# An antibody Fv against a helix-turn-helix surface

Arginine poses a double problem for a binder: its guanidinium group is charged and costly to strip of water, yet it also has flat faces and sits on a long hydrocarbon stem. The site on this target, a helix-turn-helix protein from Bacillota, presented two arginines among a mixture of polar and nonpolar helix and loop residues. All structures and binding changes described here were computed for each variant, not measured.

Target sequence: MANEIFMKRMKELRQKKGVSMDELAKVLNVTKSRVNMWENNGSVPRSDVLVKIAEYYNVPTDYLLGNNNSLEAPTDAKLNALQRNLGKLNEEELKKAENVLKAVFADIFNDEDDDDDVF

Starting Fv: VH: QVQLVQSGAEVKKPGASVKVSCKASGYTFTDAHMHWVRQAPGQGLEWMGYILPANGNTKYNEKFKGKATMTSDTSASTAYMELSSLRSDDTAVYYCARETDEDSYALDYWGQGTTVTVSS VL: DIVMTQSPSTLSASVGDRVTITCKASQSVDSFLAWYQQKPGKAPKLLISDASTLQSGVPSRFSGSGSGTEFTLTISSLQPDDFATYFCQQADNYPTTFGQGTKLEIK

Numbering runs sequentially along each chain, and binder residues are marked VH or VL. Each step made one swap in the current lead, the best design up to that point.

## The two arginines

Step 1 tried VL Phe32→Ala in CDR-L1 and gave a predicted loss in affinity. The phenyl ring had rested against target Arg46, and without it the complex could not be modelled reliably. A methyl group probably covered too little of the arginine.

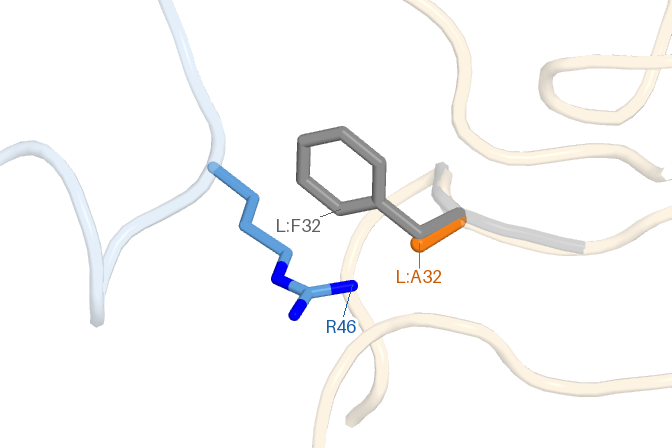
VL Phe32→Ala is overlaid on the earlier pose, with the old side chain gray, the new one orange and target Arg46 blue. The close-ups each come from a single predicted structure, whose polar contacts are dashed; some don't hold up in repeat predictions, and the text doesn't count them.

Step 2 modified CDR-H3 through VH Thr100→Asp, and computed affinity fell. The threonine had hydrogen-bonded to target Arg34 through its backbone, and the variant had no dependable binding geometry. Aspartate has the same backbone atoms, so that contact alone did not explain the loss.

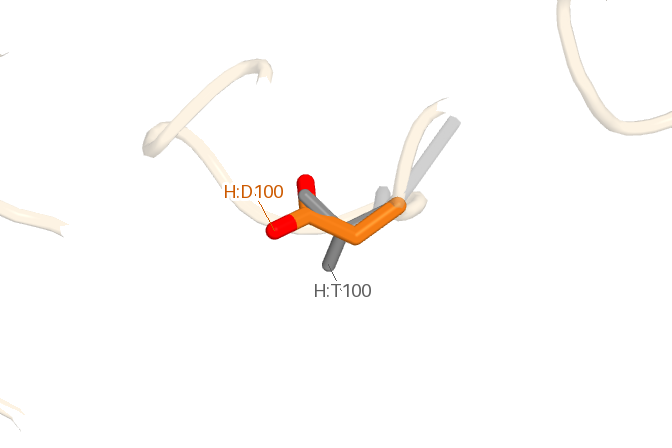
VH Thr100→Asp is shown with no target residue close enough to draw.

With VL Phe32→Tyr applied in step 3, predicted binding was enhanced, and the variant became the current lead. The new ring lay against target Arg46 as the old one had. Elsewhere, VH Asp101 gained a hydrogen bond to target Ser33, while VH Tyr50 lost one to target Asn29. The added hydroxyl had no evident partner on the target, so the benefit may have come from a small resettling of the interface.

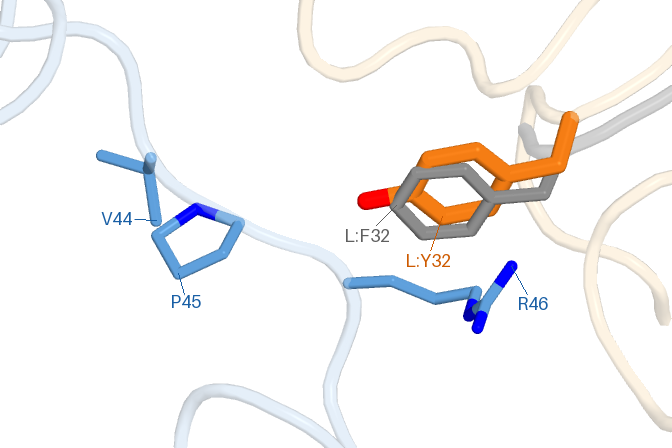
VL Phe32→Tyr is shown beside target Val44, Pro45 and Arg46.

With VH Glu99→Tyr in CDR-H3, the binder of step 4 was predicted to fall far short of the current lead. The glutamate had formed a salt bridge with target Arg34, and the variant could not be placed with confidence. A bulky, neutral phenol was presumably a poor substitute for the carboxylate.

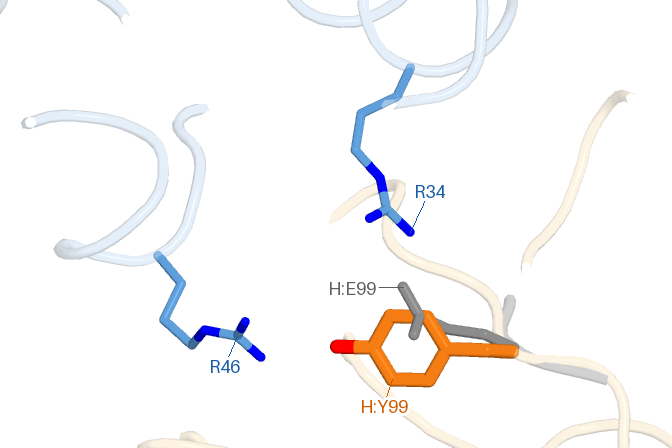
VH Glu99→Tyr is overlaid on the earlier pose beside target Arg34 and Arg46.

## CDR-H2 and target Asn29

Step 5 examined VH Asn55→Val, and the prediction was essentially unchanged binding. A hydrogen bond to target Asn29 gave way to packing against target Lys26, apparently an even trade. The current lead kept its asparagine.

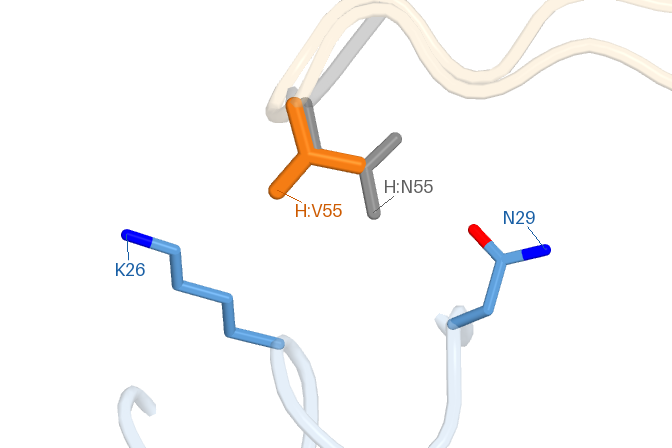
VH Asn55→Val is shown with target Lys26 and Asn29.

## The rings around target Arg46

The swap in step 6, VL Tyr94→His in CDR-L3, was classed as strongly reducing predicted affinity. The tyrosine had both pressed against target Arg46 and hydrogen-bonded to it, whereas histidine yielded no trustworthy complex. The shorter imidazole probably could not fill both roles.

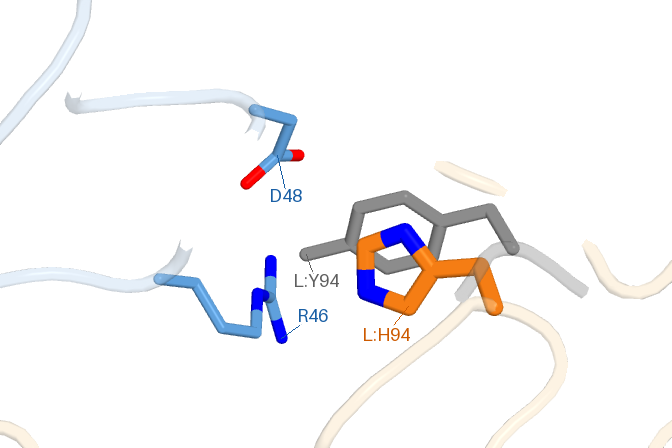
VL Tyr94→His is shown with target Arg46 and Asp48.

Step 7 set VL Tyr32→Glu against the target and returned a large loss in computed affinity. The ring that had covered target Arg46 was gone, and the binding mode became uncertain. An acid might seem a natural partner for arginine, but this result and the earlier alanine suggested that the position needed an aromatic face.

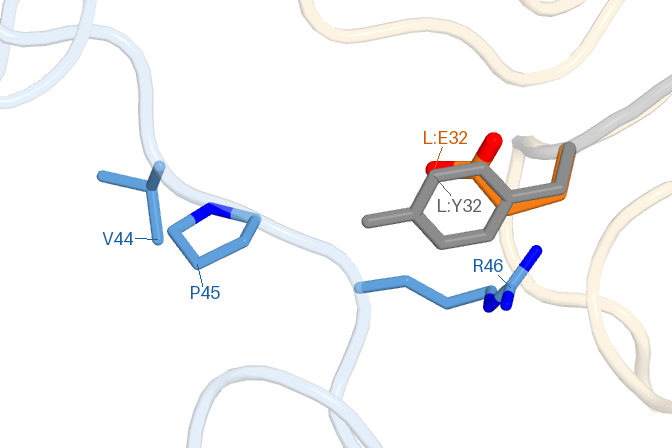
VL Tyr32→Glu is overlaid on the earlier pose beside target Val44, Pro45 and Arg46.

Step 8 altered CDR-H3 through VH Tyr105→Asn, and expected affinity dropped steeply. The tyrosine had lain against target Arg34 and Arg46 while hydrogen-bonding to the backbone of the latter. No reliable arrangement emerged for asparagine, which was probably too small to span both arginines.

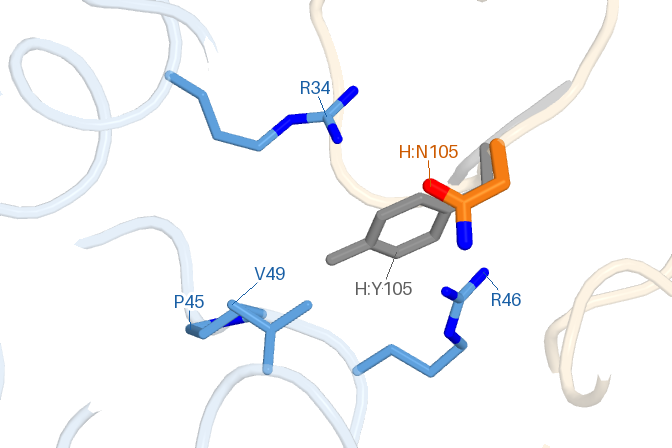
VH Tyr105→Asn is overlaid on the earlier pose with target Arg34, Pro45, Arg46 and Val49.

## The CDR3 loops

With VH Thr100→Trp applied in step 9, modelled binding was greatly reduced. The backbone bond to target Arg34 could no longer be assessed, because the complex was poorly defined. Since a small acid and a large aromatic both fared badly here, the β-branched threonine may have helped to shape the loop.

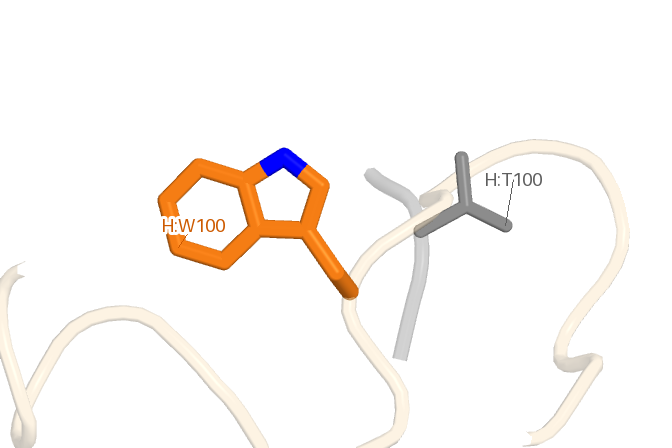
VH Thr100→Trp is shown with no target residue within drawing distance.

Carrying VH Asp103→Lys, the binder of step 10 was predicted to underperform the current lead by a wide margin. The aspartate had made a salt bridge with target Arg34, hydrogen bonds to target Trp38 and Ser43, and close contact with target Val44 and Pro45. Lysine only grazed the surface, and the bonds from VH Asn55 to target Asn29 and from VH Asp101 to target Ser33 also disappeared. Repulsion by the arginine was a likely cause.

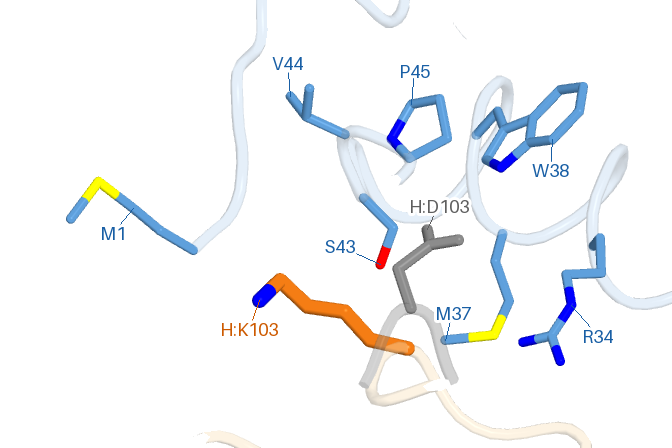
VH Asp103→Lys is shown among target residues including Arg34, Met37, Trp38, Ser43 and Val44.

Step 11 examined VL Ala91→Gly in CDR-L3, and the prediction was much weaker binding. The alanine backbone had hydrogen-bonded to target Arg46, while the glycine variant found no convincing placement. Glycine can form the same bond, but its flexibility may have left the loop less well organized to do so.

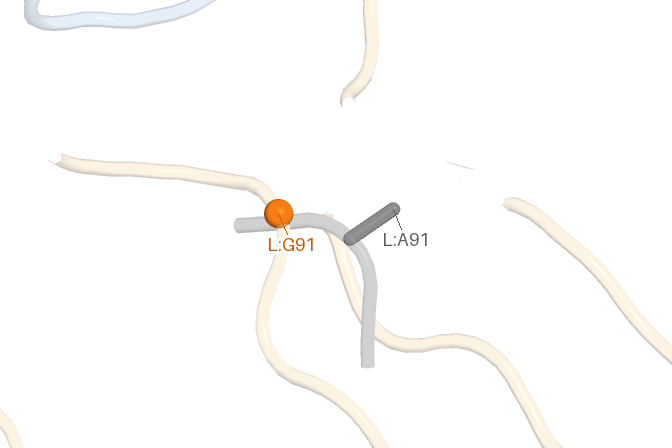
VL Ala91→Gly is shown with no target residue near enough to include.

## CDR-H1 and target Thr31

The swap in step 12, VH Asp31→His, sharply lowered computed affinity. The aspartate had only brushed target Thr31, and the variant's position on the target was unresolved. So faint a contact did not account for so large an effect.

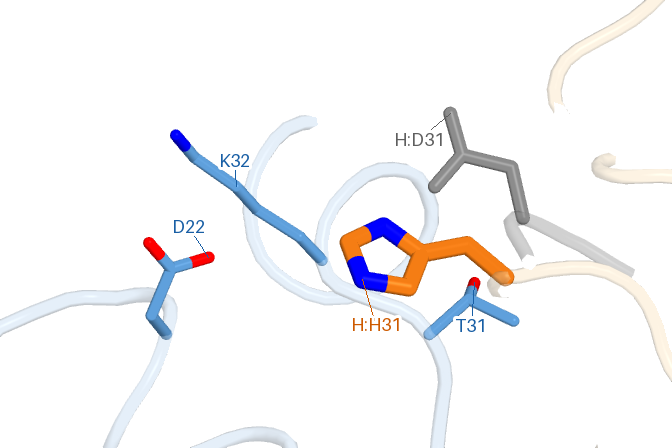
VH Asp31→His is overlaid on the earlier pose near target Asp22, Thr31 and Lys32.

Step 13 tried VH His33→Phe and gave a predicted gain in affinity, so the swap was carried forward. Histidine had hydrogen-bonded to the backbone of target Asn29, whereas phenylalanine settled against target Val30 and Thr31. Covering their nonpolar groups was plausibly worth more than a polar bond that had to compete with water.

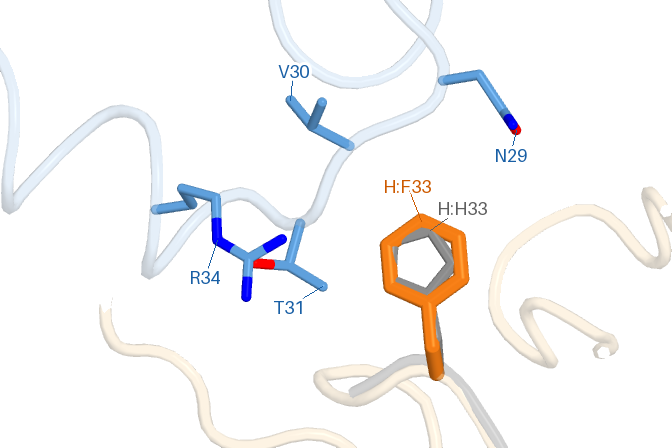
VH His33→Phe is shown with target Asn29, Val30, Thr31 and Arg34.

## From target Arg34 to Arg46

Step 14 changed CDR-H3 through VH Glu102→Asp, and modelled affinity held about steady. Both acids made a backbone hydrogen bond to target Arg34 and rested against target Met37, which may explain why length mattered little. VH Asp101 lost its bond to target Ser33, and the swap was not retained.

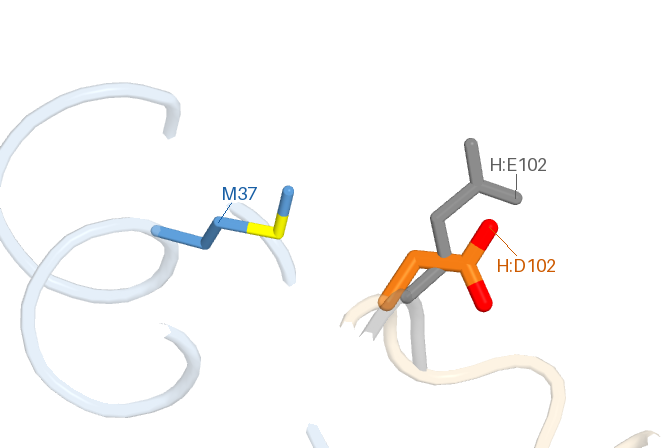
VH Glu102→Asp is shown beside target Met37.

With VL Tyr32→Trp applied in step 15, predicted binding was reduced. The indole kept the contact with target Arg46 and extended it to target Pro45, so the contacts offered no obvious reason for the loss. Across the series at this position, ring shape or the phenolic hydroxyl seemed to matter more than area.

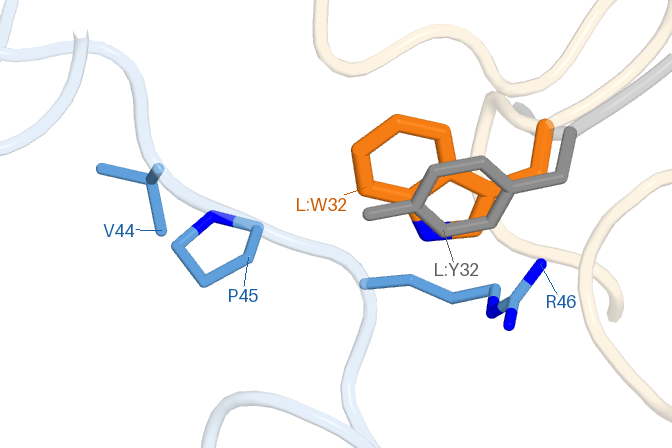
VL Tyr32→Trp is shown with target Val44, Pro45 and Arg46.

With VH Asp103→Glu in place, the binder of step 16 was predicted to outbind the current lead, and replaced it. Glutamate kept the salt bridge to target Arg34, the hydrogen bond to target Trp38 and the packing against target Val44 and Pro45, but gave up the bond to target Ser43. Contact with target Met37 passed from VH Glu102 to VH Asp101. The extra methylene may have let the loop sit more comfortably while preserving the charge that lysine had reversed.

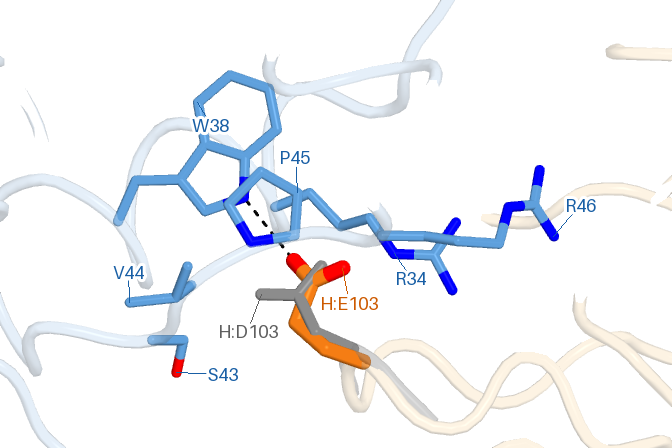
VH Asp103→Glu is shown with target Arg34, Trp38, Ser43, Val44, Pro45 and Arg46.

## The interface as a whole

The best design combined VL Phe32→Tyr, VH His33→Phe and VH Asp103→Glu. It was predicted to bind far better than the starting Fv, and its interface was modelled with confidence.

Final Fv: VH: QVQLVQSGAEVKKPGASVKVSCKASGYTFTDAFMHWVRQAPGQGLEWMGYILPANGNTKYNEKFKGKATMTSDTSASTAYMELSSLRSDDTAVYYCARETDEESYALDYWGQGTTVTVSS VL: DIVMTQSPSTLSASVGDRVTITCKASQSVDSYLAWYQQKPGKAPKLLISDASTLQSGVPSRFSGSGSGTEFTLTISSLQPDDFATYFCQQADNYPTTFGQGTKLEIK

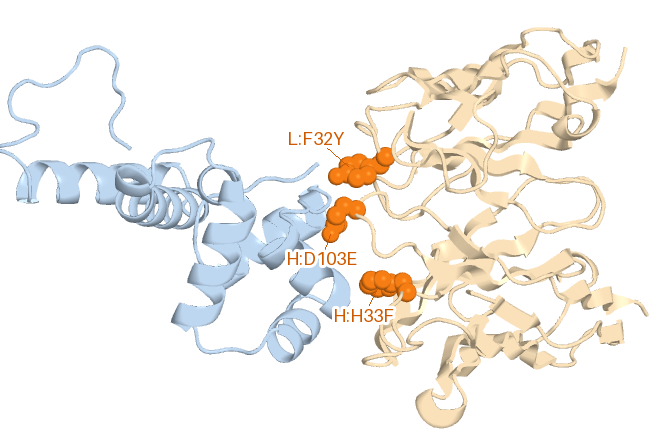
The final complex is shown with the target pale blue, the binder pale orange and the side chains that differ from the start as orange spheres.

The predictions favored a different treatment for each arginine. Target Arg34 was best met by acids, with glutamate at VH positions 99 and 103, supported by backbone bonds from VH Thr100 and VH Glu102. Target Arg46 was best met by tyrosines, at VL positions 32 and 94 and VH position 105, together with the backbone of VL Ala91.

Beside this core, the predictions favored phenylalanine at VH position 33 over target Val30 and Thr31. They also favored keeping VH Asp31, which in the final model hydrogen-bonded to the backbone of target Lys32 and Ser33. VH Tyr50, VH Asn55 and VH Asn57 ended as polar partners for target Asn29, although valine was tolerated at VH position 55, as was aspartate at VH position 102.

The changes to avoid, by these predictions, were neutralizing or reversing the acids paired with target Arg34, replacing the tyrosines around target Arg46, and treating VH Thr100 or VL Ala91 as free to vary because their contacts ran through the backbone.